Mutational analysis of a minibinder against a Tobe domain protein

The target was a Tobe domain protein from an Ignavibacteria bacterium, possibly one domain of a longer chain.

Target sequence: MNVLIGKIVKVNSNDYMSIIEMSANNELLKTIVIETPSTAPFLKTGNRIKIMFKETEVSIAKDFSGGISLQNKIKCNIKEIKKGKLLSYILLDFNGIEISSVITSSAVDQLKLKINNTVTALIKTNEIIISP

The site combined hydrophobic residues (Met1, Val3, Tyr16, Ile34, Met52, Ile129) with charged ones (Glu35, Lys50, Lys54, Glu55, Glu127), mostly on strands and loops. The 72-residue minibinder faced it with its second and third helices and the loop between them.

Starting binder sequence: MSEAEMRAEAYRIIRESLEAYRRLIEFYGDPGDHYNEYYRNRYRQVERIKENLDSGVITPKQALEQLALVAP

All structures and binding outcomes reported here were computed, and none was measured. Each trial was compared with the baseline, the best design up to that point, and every mutation was in the binder.

Trial 1 combined H34A, Y35K, R48K and L69A, and was predicted to be severely damaging. No reliable bound pose emerged. In the baseline, His34 and Tyr35 had covered target Met1, Tyr35 had hydrogen-bonded to target Glu55, Arg48 had paired with target Glu35, and Leu69 had rested on target Asn126. All four positions changed together, so none could be singled out.

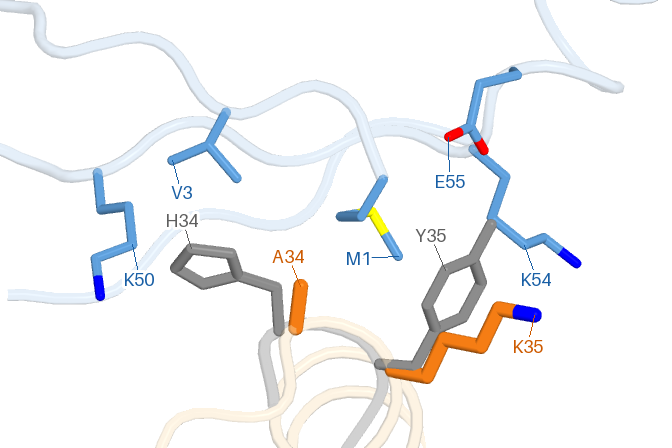
Y35K and H34A overlaid on the earlier pose near target Met1, Val3, Lys54 and Glu55, with old side chains gray, new ones orange and target residues blue. Throughout, dashed lines are the polar contacts of just the one model drawn; a bond that most other predictions lack is treated as absent in the text.

Trial 2 introduced Y35W, E37F, N41M and Q66W, and the modelled interface deteriorated sharply. Trp35 still lay against target Met1 and Lys54 but lacked the tyrosine's hydrogen bond to Glu55. Phe37 gave up a salt bridge to target Lys50 and a hydrogen bond to Ser131. Met41 stayed on target Ile129 and Trp66 additionally reached target Met17, but the extra hydrophobic bulk apparently did not make up for the polar losses.

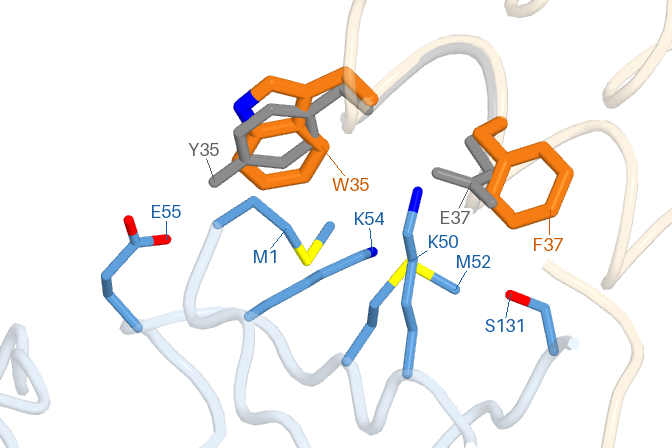
Y35W and E37F beside target Met1, Lys50, Lys54, Glu55 and Ser131.

In trial 3, Q45P sent computed binding steeply down. Both residues touched target Ile34, so the contacts did not account for the drop. Proline lacks the backbone NH needed for helical hydrogen bonding and probably disturbed the binder's second helix.

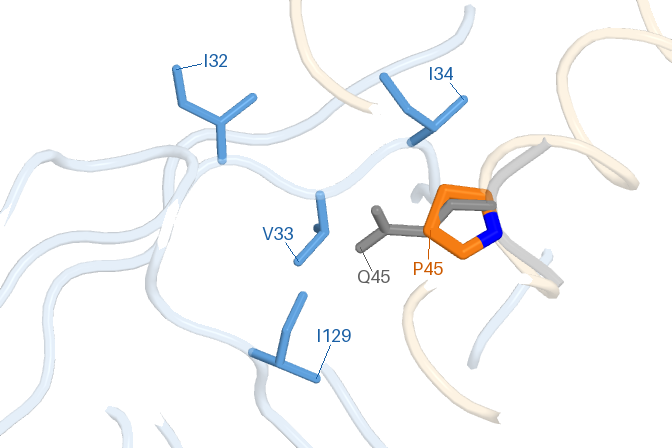
Q45P near target Ile32, Val33, Ile34 and Ile129.

Y38V, in trial 4, was predicted to be harmful. The tyrosine, on the second helix, had spanned target Met1, Lys54 and Ile129. Valine kept Met1 and Ile129 and touched Met52, but no longer reached Lys54, and binder Arg42 lost its salt bridge to target Glu127. The short side chain probably filled this broad patch less well than a ring.

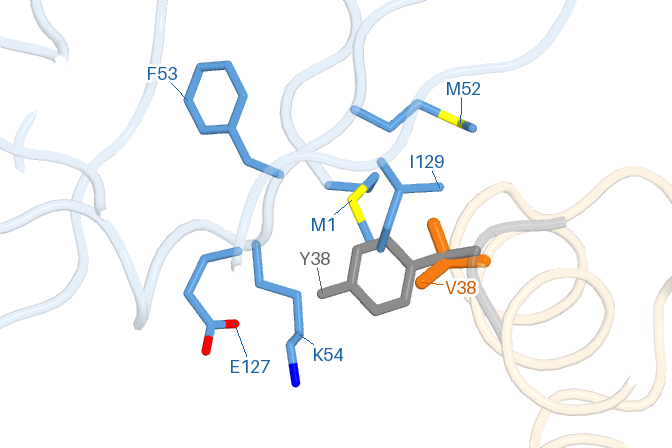
Y38V among target Met1, Met52, Lys54 and Ile129.

Trial 5 tested Y38K, which underperformed badly in silico. The variant could not be placed on the target with confidence. Lysine removed the ring and would have put a positive charge among hydrophobic residues and beside target Lys54, plausibly a greater penalty than shortening the side chain.

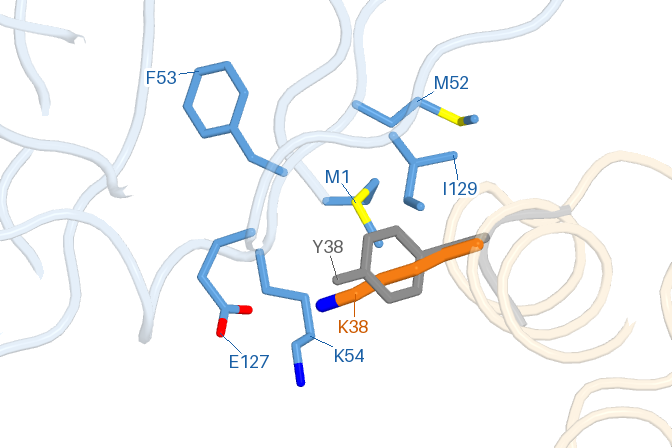
Y38K overlaid on the earlier pose, with target Met1, Met52, Lys54 and Ile129.

With Q66V in trial 6, the modelled interface improved. Position 66, on the third helix, contacted target Tyr16 and Ile34 both before and after. The likely benefit was chemical, with a compact nonpolar group replacing a flexible amide against two hydrophobic neighbours. Q66V was carried into the new baseline.

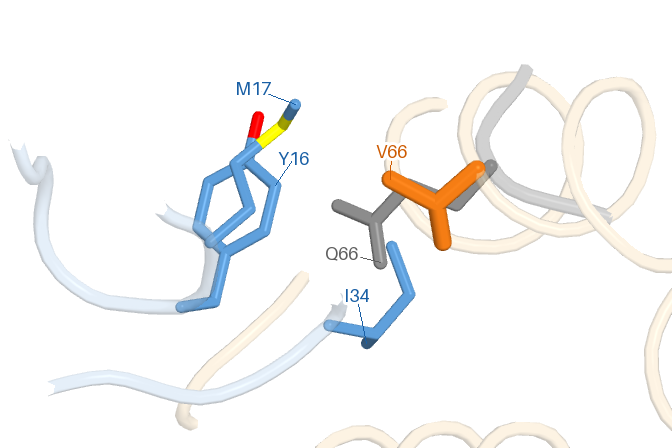
Q66V next to target Tyr16, Met17 and Ile34.

Trial 7 brought together Y35L, V57T, Q62G and V70I, and was predicted to be very harmful. Leu35 retained the packing on target Met1 and Lys54 but could not hydrogen-bond to Glu55. Gly62 lost target Tyr16 and Ile70 only grazed target Ile34, while Thr57 settled against target Asp15. The missing tyrosine hydroxyl echoed trial 2, although removing a side chain at 62 could also have mattered.

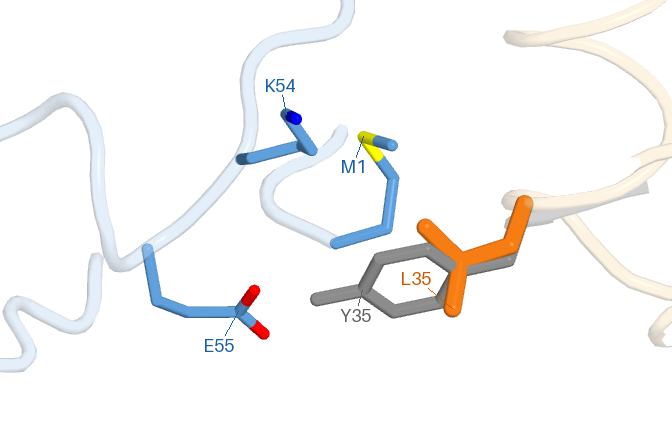
Y35L beside target Met1, Lys54 and Glu55.

The set E37G, Y38E, R42L and L69A, in trial 8, lowered computed binding drastically. No dependable complex was obtained. The mutations removed the groups that had paired with target Lys50 and Glu127 and trimmed the leucine on target Asn126. They also put a charge at position 38, which, given trial 5, may have been a major cause.

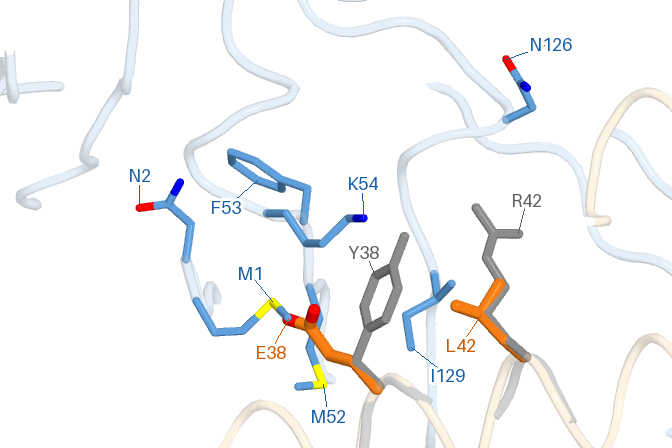
Y38E and R42L overlaid on the earlier pose, with target Met1, Met52, Lys54, Asn126 and Ile129.

I58V, in trial 9, was predicted to be tolerated, with little change either way. This loop residue leaned on target Tyr16 as either isoleucine or valine, suggesting that the extra carbon was dispensable. The baseline kept Ile58.

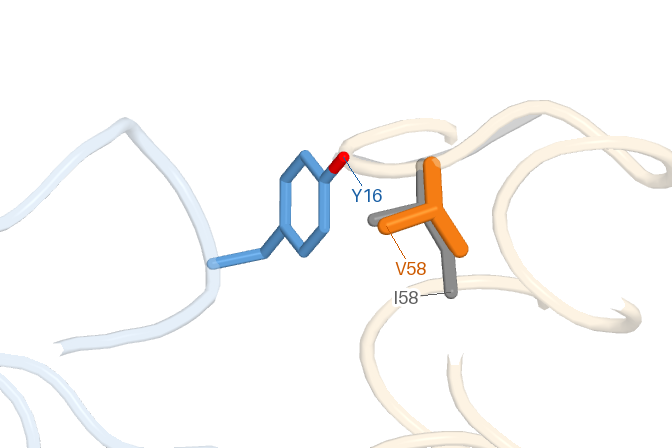
I58V next to target Tyr16.

In trial 10, Q45I made the modelled interface deteriorate greatly. The glutamine had only brushed target Ile34 and Ile129 in this baseline, whereas isoleucine packed against Ile34. Elsewhere, binder Glu37 lost its hydrogen bond to target Ser131 and binder Val70 left target Ile34. These shifts did not clearly explain so large a drop; a branched, rigid side chain may have fitted this helical position poorly.

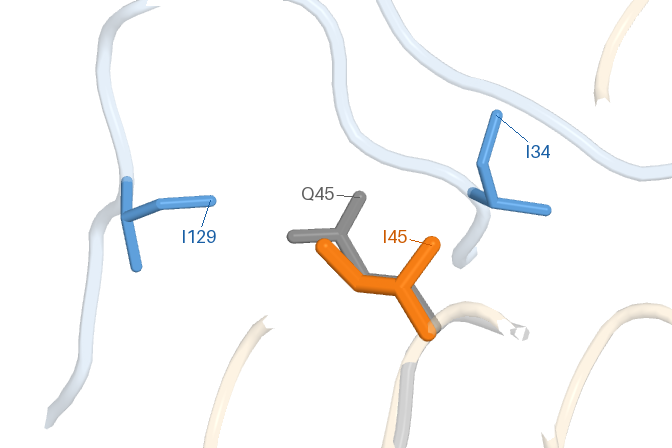
Q45I near target Ile34 and Ile129.

Trial 11 combined L24E, G32A, N41L and R42A, and outperformed the baseline in silico. Leu41 traded the asparagine's hydrogen bond to the backbone of target Ile130 for packing on Ile129 and Ser131. Ala42 gave up the arginine's salt bridge to target Glu127 and its hydrogen bond to the Asn126 backbone. Binder Gln45 gained a hydrogen bond to the backbone of target Ile34 and binder Leu69 reached target Ile32, while binder Glu37 lost its bond to Ser131. Positions 24 and 32 made no lasting target contact. A closer hydrophobic fit was a plausible explanation, but no mutation was isolated, and all four entered the baseline.

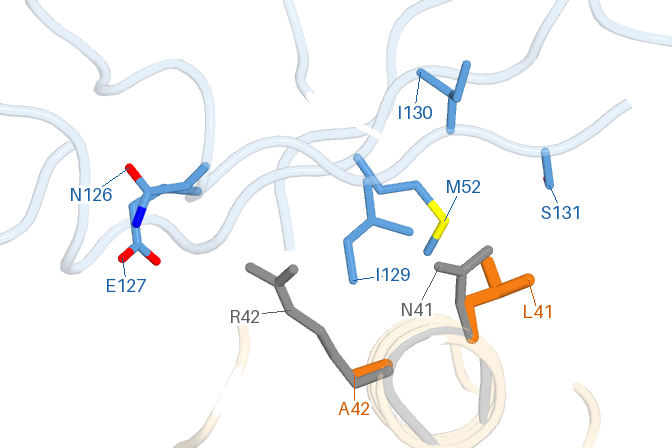
N41L and R42A facing target Asn126, Glu127, Ile129, Ile130 and Ser131.

H34W, Y35A, Q45I and I58W, applied in trial 12, were predicted to be highly damaging. The model found no convincing pose. Ala35 removed the ring that had covered target Met1 and Lys54, and tryptophans added bulk where the baseline met target Val3 and Tyr16. Q45I, already harmful alone in the predictions, now also removed the amide bonded to the backbone of target Ile34.

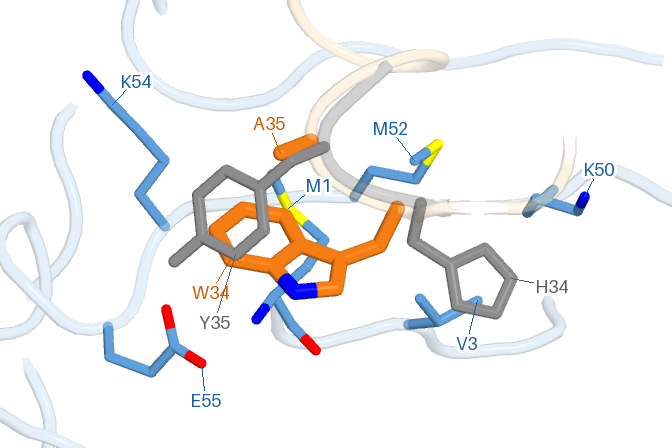
H34W and Y35A overlaid on the earlier pose, with target Met1, Val3, Lys54 and Glu55.

Trial 13 tested Y38W, which was predicted to be harmless but no better. Tryptophan covered the same target residues as tyrosine (Met1, Met52, Lys54 and Ile129), and binder Tyr39 gained a hydrogen bond to Lys54. Together with the valine and lysine results, this suggested that the patch suited a large aromatic side chain and did not need the tyrosine hydroxyl. Tyr38 was retained.

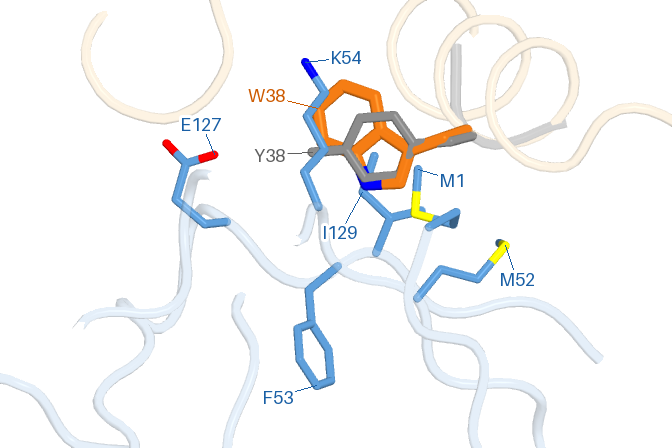
Y38W among target Met1, Met52, Lys54 and Ile129.

With Y35F, E37S, L41A and I58L in trial 14, computed binding went down. Phe35 kept target Met1 but lost Lys54 and Glu55. Ser37 offered target Lys50 a hydrogen bond in place of a salt bridge, and Ala41 scarcely reached target Ile129. Leu58 remained on target Tyr16. Several modest losses along the second helix probably added up.

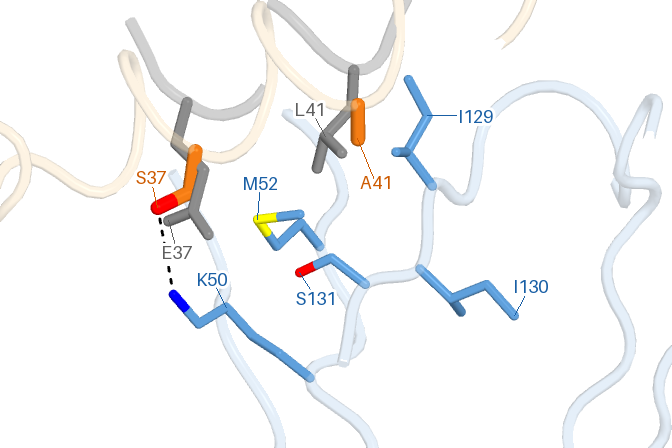
L41A and E37S near target Lys50, Met52, Ile129 and Ser131.

Trial 15, comprising H34W, E37Q, R48Y and Q62I, underperformed in silico. Trp34 extended its reach from target Met1 and Val3 to Lys50 and Met52, and Ile62 preserved contact with target Tyr16. However, neutral Gln37 lost the salt bridge to target Lys50. Tyr48 had only a hydrogen bond to target Glu35 in place of the charge pair, and no longer touched Ile34 or Thr39. Losing both salt bridges may have outweighed the added packing.

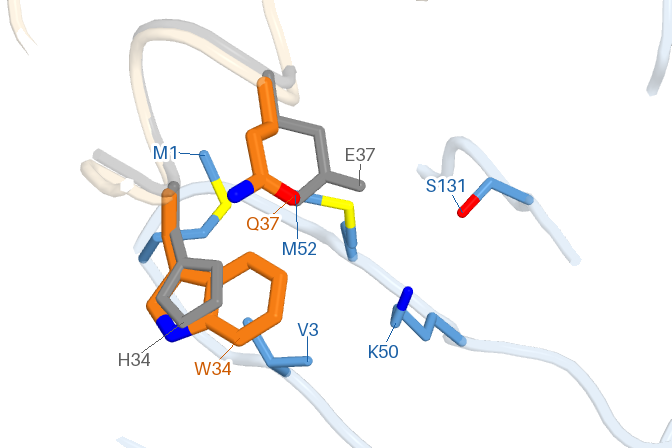
H34W and E37Q near target Met1, Val3, Lys50 and Met52.

R48E, in trial 16, was predicted to be strongly damaging. Arginine had lain across target Ile34 and Thr39 and formed a salt bridge with Glu35. Glutamate instead put a negative charge near Glu35, and binder Gln45 lost its hydrogen bond to the target backbone. This single mutation pointed to charge complementarity at 48, probably reinforced by the arginine's packing.

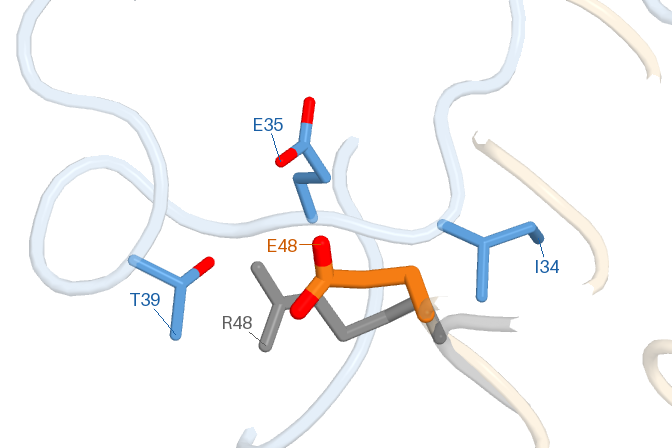
R48E facing target Ile34, Glu35 and Thr39.

In trial 17, V70A left computed binding essentially unchanged. Alanine gave up the valine's contact with target Ile34, so that contact near the binder's C-terminus appeared to contribute little. Val70 stayed in the baseline.

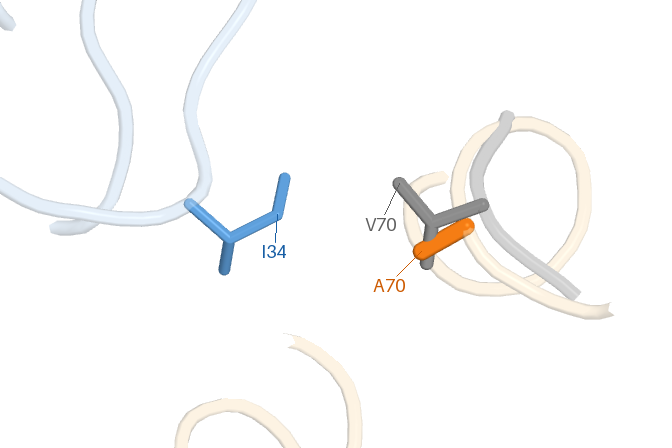
V70A near target Ile34.

Trial 18 introduced Y39F, L41H, Q62W and V66Y, and the modelled interface deteriorated markedly. His41 added a hydrogen bond to target Ser131, and Tyr66 formed one to target Tyr16 while shifting from Ile34 to Met17. Neither Phe39 nor Trp62 held a stable target contact, and binder Leu69 and Val70 came away from target Ile32 and Ile34. The larger rings may have displaced the third helix, and the new hydrogen bonds did not compensate.

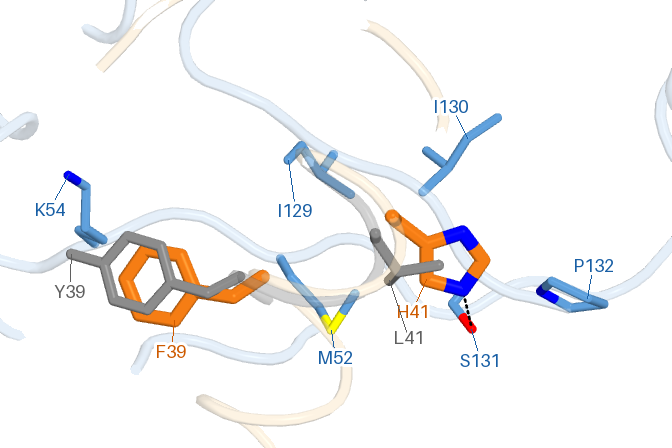
L41H and Y39F near target Lys54, Ile129, Ile130 and Ser131.

The best design overall came from trial 11 and carried L24E, G32A, N41L, R42A and Q66V. It was predicted to bind far better than the starting design, with a confidently modelled interface.

Final binder sequence: MSEAEMRAEAYRIIRESLEAYRREIEFYGDPADHYNEYYRLAYRQVERIKENLDSGVITPKQALEVLALVAP

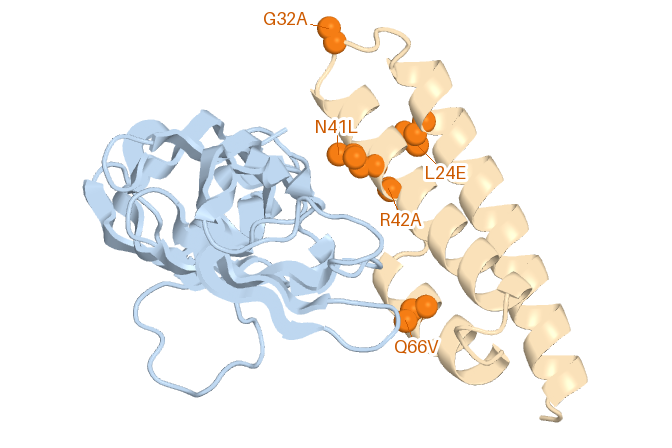
The final complex, with the target pale blue, the binder pale orange and side chains that differ from the start as orange spheres.

The predictions favored a binder that covered the target's hydrophobic patches and matched the charges around them. Single mutations supported an aromatic residue at 38 over target Met1, Met52, Lys54 and Ile129, arginine at 48 opposite target Glu35, and a compact valine at 66 against target Tyr16 and Ile34. They also supported glutamine at 45, which in the best design bonded to the backbone of target Ile34. Less direct evidence, from combined mutations, favored tyrosine at 35 for target Glu55, glutamate at 37 for target Lys50, and leucine at 41 on target Ile129. Binder His34, Ile49, Gln62 and Leu69 completed the interface but were never tested alone. Positions 58 and 70 accepted smaller side chains, and the best design managed without a salt bridge to target Glu127.

The predictions argued against a small or charged residue at 38, proline or isoleucine at 45, and a negative charge at 48. Bulky aromatics at 62 and 66 also warranted caution, although they appeared only alongside other mutations.